The target is a HpcH/HpaI aldolase/citrate lyase family protein from an unclassified Mesorhizobium, possibly just one domain of it.

Target sequence: MIKNTVPVVERPTSVLRWRSLLFVPAHVPRFVEAAHERGADGVILDLEDSVPQDQKDEARRRLPESVAKVGRKRKSVLVRVNRGLRALAADLDAAVMAGVDALVLPKTDSAELVSEIANAVSELERERNLSLGRIRFLAQIETPGALQRLAAIATAHPRMVAMALGPEDFSAAVGGALDSTFY

Starting 93-residue minibinder: MPRLVAQSEVRDSDGNEKIVRVYQDGDDVVVDVNRSERRRVRLDDSDEEIRVTQFELGGLLIFVIQLPNNRVVVAIFDEDMKMLKNLPFRVRR

In silico complex, binder last:
Amino acid sequence: MIKNTVPVVERPTSVLRWRSLLFVPAHVPRFVEAAHERGADGVILDLEDSVPQDQKDEARRRLPESVAKVGRKRKSVLVRVNRGLRALAADLDAAVMAGVDALVLPKTDSAELVSEIANAVSELERERNLSLGRIRFLAQIETPGALQRLAAIATAHPRMVAMALGPEDFSAAVGGALDSTFY
Amino acid sequence: MPRLVAQSEVRDSDGNEKIVRVYQDGDDVVVDVNRSERRRVRLDDSDEEIRVTQFELGGLLIFVIQLPNNRVVVAIFDEDMKMLKNLPFRVRR
């Protein structure tokens, strides 16, 4: 089993333990269907880099079914969202539901953006009668500027339960072949 | 006495191969590039806060990231801001 060396910083009160996470492009039903049989602690349904722009709406429409399928056998279900404001808004609208344990925030470089996303997620949790704060955040930290602000990002909001430091080495075209090691 | 805790070969944006070695020397982390350039970073006494120190060394941009629970990551970037490698390890205190 190939393991990434991407460091993860967990908050002291986190109850989520992710030693390996499987990336699955959310627009490919065959990979989503197969994901629950793979040996990982959780599955990241990706709406971001593994999904072509013209297929992101379809990936969003499939999310309720995808979440149900990959969440079998008590695996954690995460959704990686996009960075652009319009795409992010659509992603949050699609992803905030029962069965989603966390959002993966790609290329996180600002505590302020984390707080703004948290506010939007809280609004959706209230509107949808979900427990406030239920959906947690995992931030991907990829730039020197983000590392300079790492402490601020890590403490930006209580939803922040983990950070992945460095690039993620996974093969989205083969259905999330790589596990990630989180610290 | 310094203890080697991590080592990696990286290649910068110009294709130059470099060997980064990381040692623990008591409460210090020592980063070495090609056995010719060296930088020492004092670890914070607190194990509950994140501390980040950055510097240029041997043509690389290097971060020494102190994390809770005696964890450290040395993150290595090239001059084009591309992350080349993360070297995680635990420190002995």

The site is largely nonpolar. It combines a helical face (Pro144, Leu147, Gln148, Leu150, Ala151), strand residues such as Val9 and Leu165, and loop residues including Pro7, Glu142, Thr143, Gly166 and Pro167. All structures and binding outcomes here come from a prediction model, not from measurement.

Each round's substitutions are made in the binder and compared with the reference, the best design so far, which is initially the starting sequence.

## Round 1

Arg71→Ile/Val73→Met is predicted to bind much more weakly. Binder Arg71 lies against target Tyr183 and hydrogen bonds to its backbone, which an isoleucine side chain cannot do. Val73 only grazes target Leu165, and methionine needs more room. The variant has no reliable pose, so either explanation is an inference.

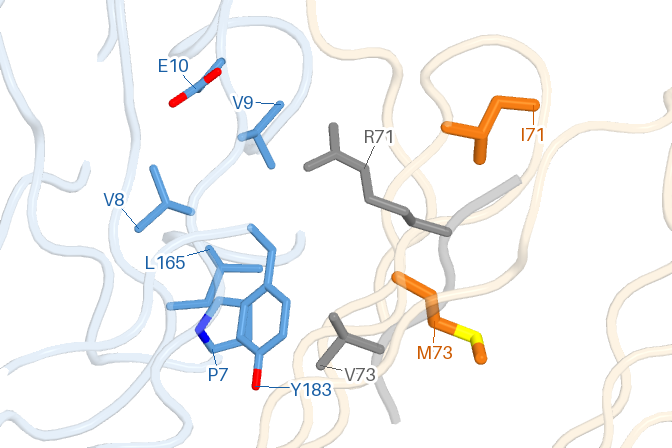
Arg71→Ile/Val73→Met overlaid on the reference pose near target Leu165 and Tyr183, with old side chains gray, new ones orange and target residues blue. Throughout, dashed lines are the polar contacts of just the one model drawn; the text follows the consensus of the predictions, so the two can differ.

## Round 2

With Ile50→Val/Asn86→Leu, predicted affinity decreases sharply. Binder Ile50 rests on target Leu150 and Ala151, and valine offers them one carbon less. Leucine cannot make Asn86's hydrogen bond to the target Leu165 backbone. Either loss could matter in this pose, but the variant cannot be placed with confidence.

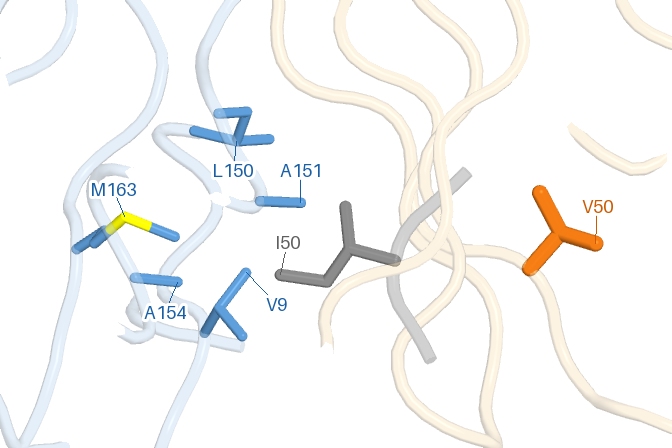
Ile50→Val overlaid on the reference pose beside target Leu150 and Ala151.

## Round 3

Ile65→Lys/Val73→Ser has a strongly negative predicted effect. Binder Ile65 sits on target Leu147, so lysine would bring a charge to a greasy contact, while serine puts a hydroxyl near target Leu165. Both plausibly suit this surface poorly, though no dependable pose is available to check.

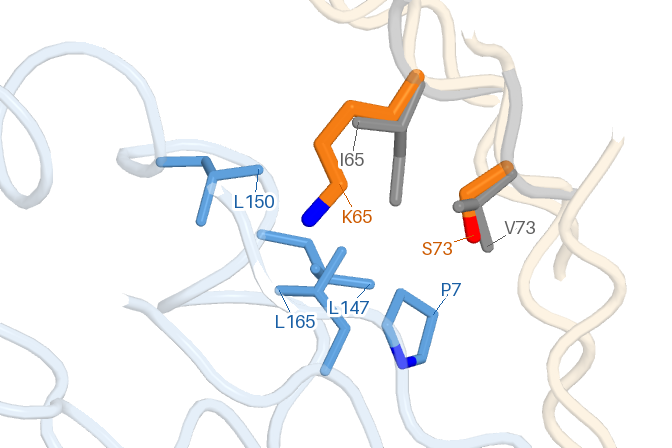
Ile65→Lys/Val73→Ser overlaid on the reference pose near target Leu147 and Leu165.

## Round 4

For Gln54→Tyr/Asn69→Arg/Asn86→Leu, predicted binding is weaker. Binder Gln54 hydrogen bonds to target Gln148, and a bulky ring may not reproduce that geometry. The side-chain bond from position 86 is again removed, while Asn69 has no stable target contact to lose. The variant's placement is uncertain.

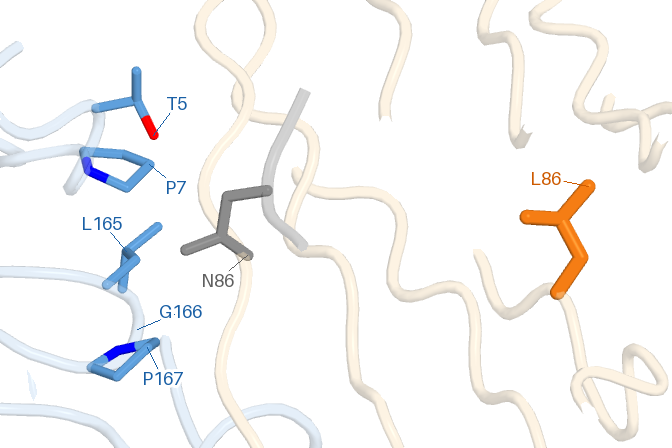
Asn86→Leu overlaid on the reference pose by target Leu165, Gly166 and Pro167.

## Round 5

Leu61→Ala/Met81→Ile is inferior by the score. Both original side chains touch target Pro144. Alanine is much shorter, and isoleucine branches next to the backbone where methionine is slender and flexible. The pair may cover the proline less well, although no trustworthy pose confirms it.

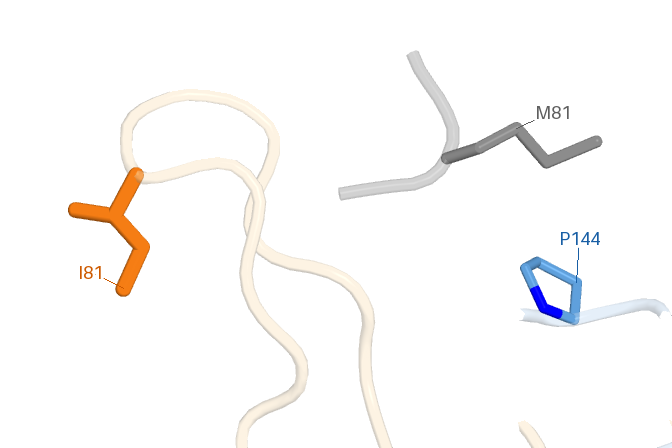
Met81→Ile overlaid on the reference pose next to target Pro144.

## Round 6

Asn16→Asp/Asn86→Leu is predicted to bind far more weakly, again without a convincing pose. Binder Asn16 has no lasting target contact, so suspicion falls on the lost bond to target Leu165, which may help hold the starting arrangement. An indirect effect of the new negative charge remains possible.

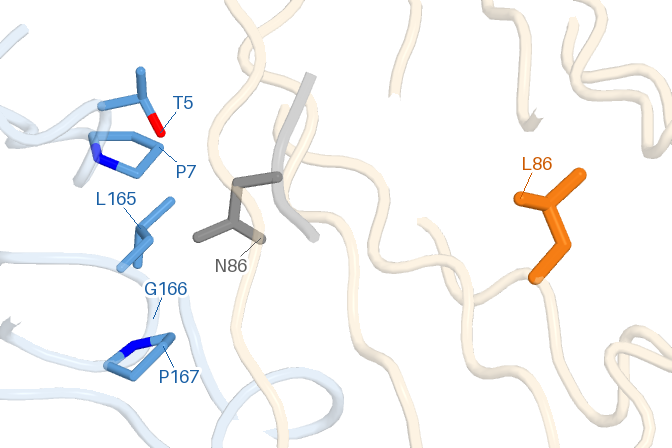
Asn86→Leu overlaid on the reference pose near target Pro7 and Leu165.

## Round 7

Predicted affinity decreases greatly with Phe63→Trp/Phe77→Ile. Both binder phenylalanines cover target Pro144 and Leu147, with Phe63 also reaching Gln148 and Phe77 reaching Thr143. Enlarging one ring and removing the other probably spoils a close fit, but the resulting pose is too uncertain to say how.

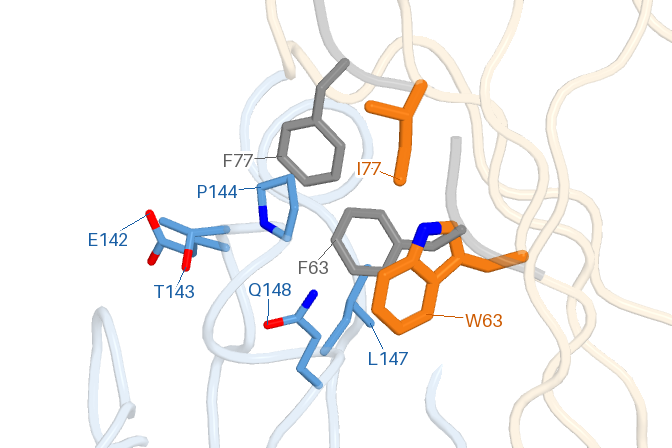
Phe63→Trp/Phe77→Ile with target Thr143, Pro144, Leu147 and Gln148.

## Round 8

The predicted effect of Leu61→Val/Leu67→Phe is strongly negative. Valine shortens the binder's reach toward target Pro144, and phenylalanine adds bulk where Leu67 meets target Val9. Both keep their nonpolar character, so shape is the likelier problem, though no reliable pose emerges.

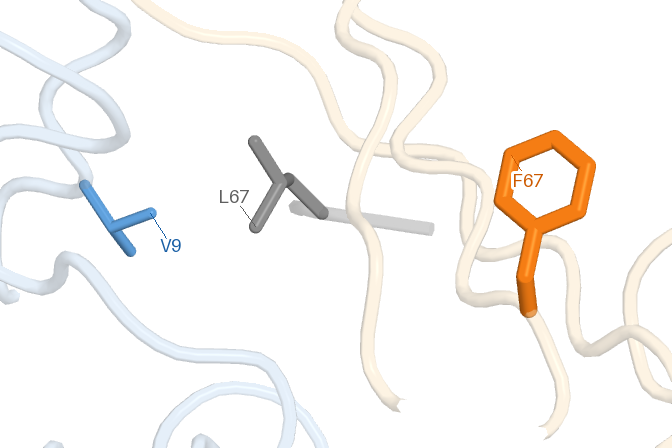
Leu67→Phe overlaid on the reference pose beside target Val9.

## Round 9

Pro68→Leu/Asn86→Gln is predicted to bind more weakly, with an uncertain placement. Glutamine keeps the amide, but its extra carbon may misalign the bond to the target Leu165 backbone. Binder Pro68 makes no consistent target contact, although replacing a proline can loosen the binder's own backbone.

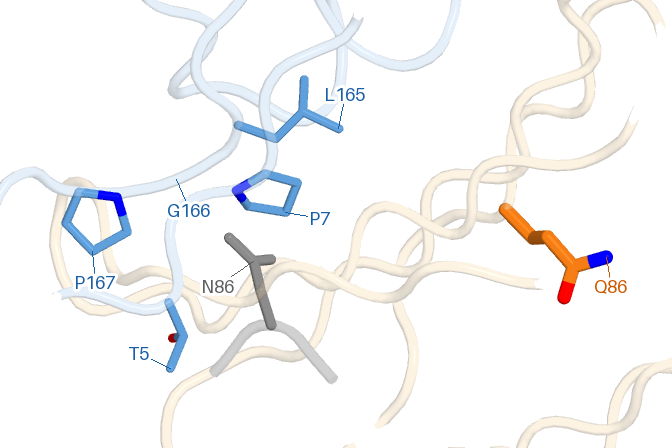
Asn86→Gln overlaid on the reference pose by target Leu165, Gly166 and Pro167.

## Round 10

Gln54→Gly/Arg71→Lys/Met83→Leu is far inferior by the score. Glycine removes the side chain that bonds to target Gln148. Lysine keeps the charge near target Tyr183 but has a different bonding geometry, and leucine adds a branch where Met83 lies across target Gly166 and Pro167. With no credible pose, these possible costs cannot be separated.

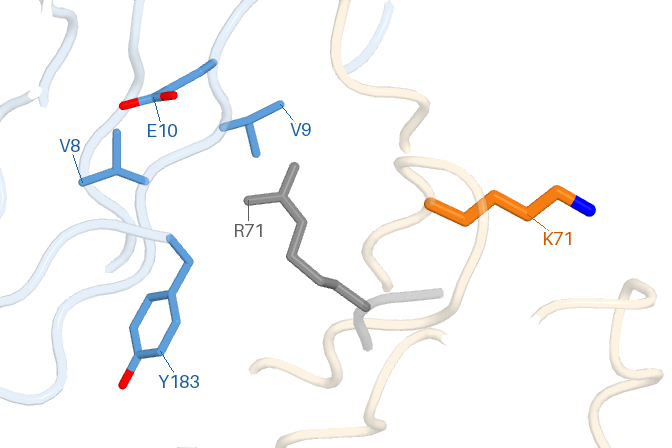
Arg71→Lys overlaid on the reference pose near target Val9 and Tyr183.

## Round 11

With Ile50→Ser/Phe77→Leu/Pro88→Arg, predicted binding is much weaker. Serine gives up nonpolar surface at target Leu150, leucine removes a ring from target Pro144, and arginine puts a long, charged chain where Pro88 meets target Tyr183. The binder has no settled pose, and the reference is still the starting design.

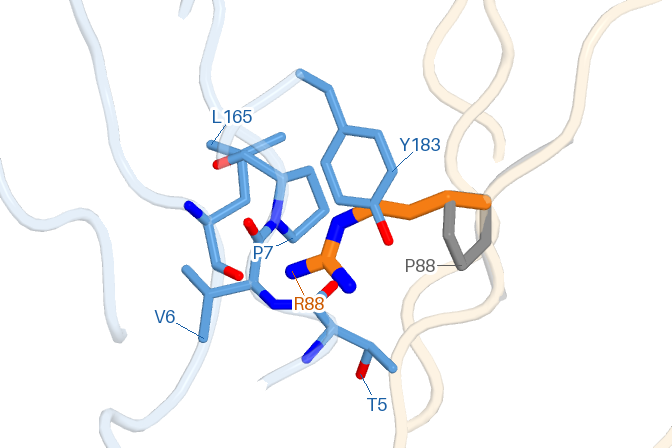
Pro88→Arg overlaid on the reference pose near target Pro7, Leu165 and Tyr183.

## Round 12

Ser8→Ala/Asn69→Arg/Met81→Glu is predicted to bind much more tightly, and all three substitutions enter the reference. Binder positions 8 and 69 have no persistent target contact before or after. Glu81 touches target Pro144 as methionine did, presumably through its unbranched carbon stem.

The pose shifts, and binder Phe77 gains a contact with target Glu142. Asn86 now only brushes target Leu165, Gly166 and Pro167. These contacts do not explain so large a gain, and no single substitution can be credited.

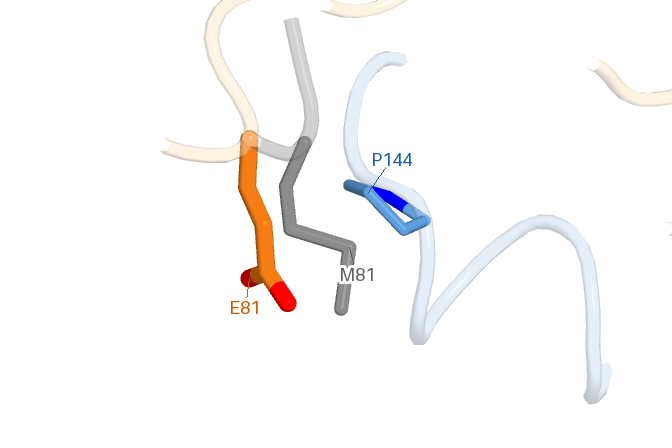
Met81→Glu beside target Pro144.

## Round 13

Predicted affinity decreases with Arg51→Glu/Phe77→Tyr. Binder Arg51 scarcely reaches target Thr5, whereas Glu51 forms a salt bridge with target Lys3. Tyr77 keeps the contacts with target Thr143, Pro144 and Leu147, and trades packing against Glu142 for a hydrogen bond to its backbone. Elsewhere, binder Glu48 forms a backbone hydrogen bond with target Val8.

The added contacts do not account for the decline. One possibility is that the new polar bonds fail to repay the cost of shedding water. Neither substitution is kept.

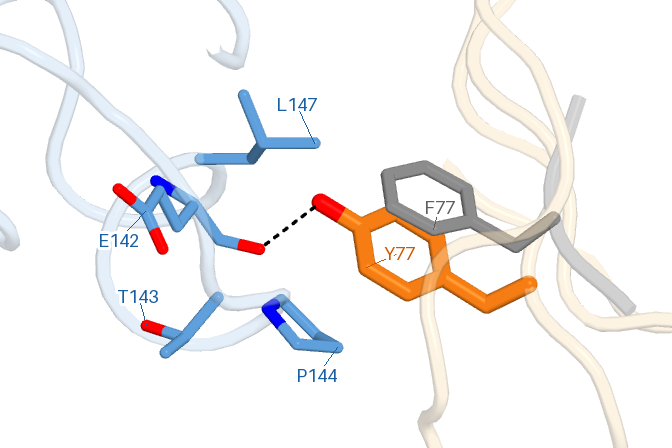
Phe77→Tyr with target Glu142, Thr143, Pro144 and Leu147.

## Round 14

Leu61→Arg/Asn86→Leu has a positive predicted effect and becomes the reference. Binder Arg61 retains the contact with target Pro144, probably because its long stem reaches where alanine and valine may not. Leu86 replaces asparagine's glancing contacts with packing against target Leu165 and Phe170. The pose moves again, and binder Phe77 and Met83 lose touch with target Glu142.

Asn86→Leu also appears in three variants with weaker predicted binding. There it removes a hydrogen bond, whereas this reference has already lost that bond. Context may explain the difference, but the accompanying substitutions differ too.

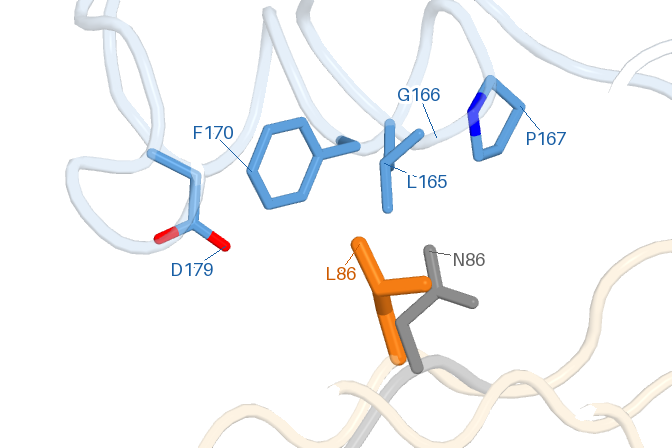
Asn86→Leu with target Leu165, Pro167 and Phe170.

## Round 15

With Gln54→Glu/Leu86→Ile, predicted binding is stronger, and both are carried forward. Binder Glu54 keeps the hydrogen bond to target Gln148 while giving up the packing against it, and a carboxylate is a good acceptor for that amide. Ile86 stays on target Leu165 and exchanges Phe170 for Pro7, another nonpolar partner. Binder Met83 also regains target Glu142. Either substitution could be responsible for the gain.

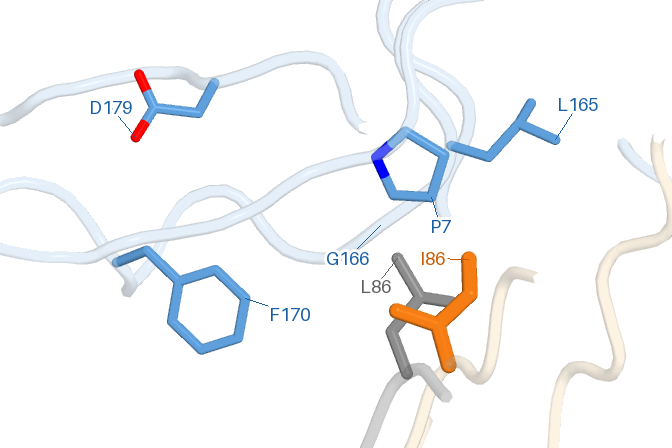
Leu86→Ile with target Pro7, Leu165 and Phe170.

## Round 16

Glu54→Tyr/Met83→Tyr is predicted to bind far more weakly and is dropped. Binder Tyr54 loses the hydrogen bond and hardly reaches target Gln148. Tyr83 keeps only Pro167 from methionine's contacts with target Glu142, Gly166 and Pro167, suggesting that a rigid ring follows these loops poorly.

Binder Arg61 also leaves target Pro144. A new salt bridge from binder Arg69 to target Glu10 and a contact between binder Val73 and target Pro7 apparently do not compensate.

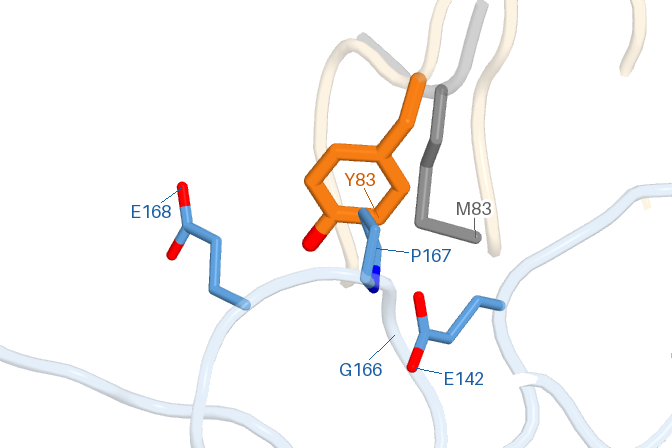
Met83→Tyr with target Glu142, Gly166 and Pro167.

## The resulting design

The best design is the one from round 15, carrying Ser8→Ala/Gln54→Glu/Leu61→Arg/Asn69→Arg/Met81→Glu/Asn86→Ile. It is predicted to bind much more tightly than the start, with a confidently modelled interface.

Final sequence: MPRLVAQAEVRDSDGNEKIVRVYQDGDDVVVDVNRSERRRVRLDDSDEEIRVTEFELGGLRIFVIQLPRNRVVVAIFDEDEKMLKILPFRVRR

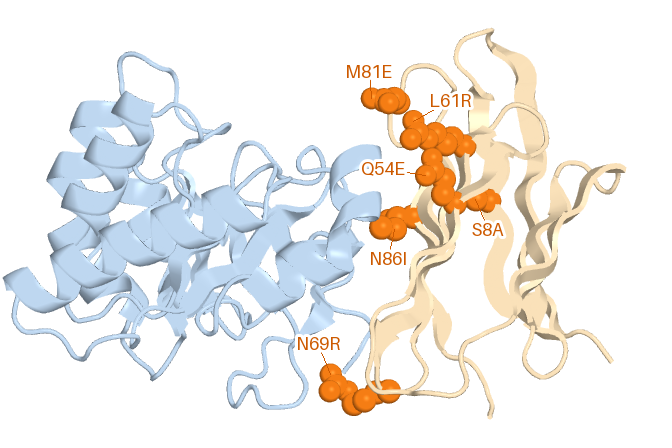
The whole final complex, with the target pale blue, the binder pale orange and side chains that differ from the start as orange spheres.

## What this target wants

Every round changes several residues, so preferences at single positions are inferences. The predictions favor a nonpolar core on the target's helical face: binder Phe63 and Phe77 over Pro144 and Leu147, Ile65 on Leu147, and Ile50 and Val52 on Leu150. Binder Leu67 covers target Val9, Val73 meets Leu165, and Pro88 rests on Pro7 and Phe182.

Around that core, they favor long side chains at binder positions 61 and 81, which can be charged while still touching target Pro144. Position 54 suits a hydrogen-bonding partner for target Gln148, such as glutamate, and position 83 suits flexible methionine across the target loops. In the final pose, position 86 suits an aliphatic residue such as isoleucine against target Pro7 and Leu165.

The predictions argue against replacing either core phenylalanine, shrinking positions 50 or 61, putting a charge at 65, or using tyrosine at 54 or 83. An extra salt bridge at the rim is no assurance of improvement, since both variants that gain one have weaker predicted binding.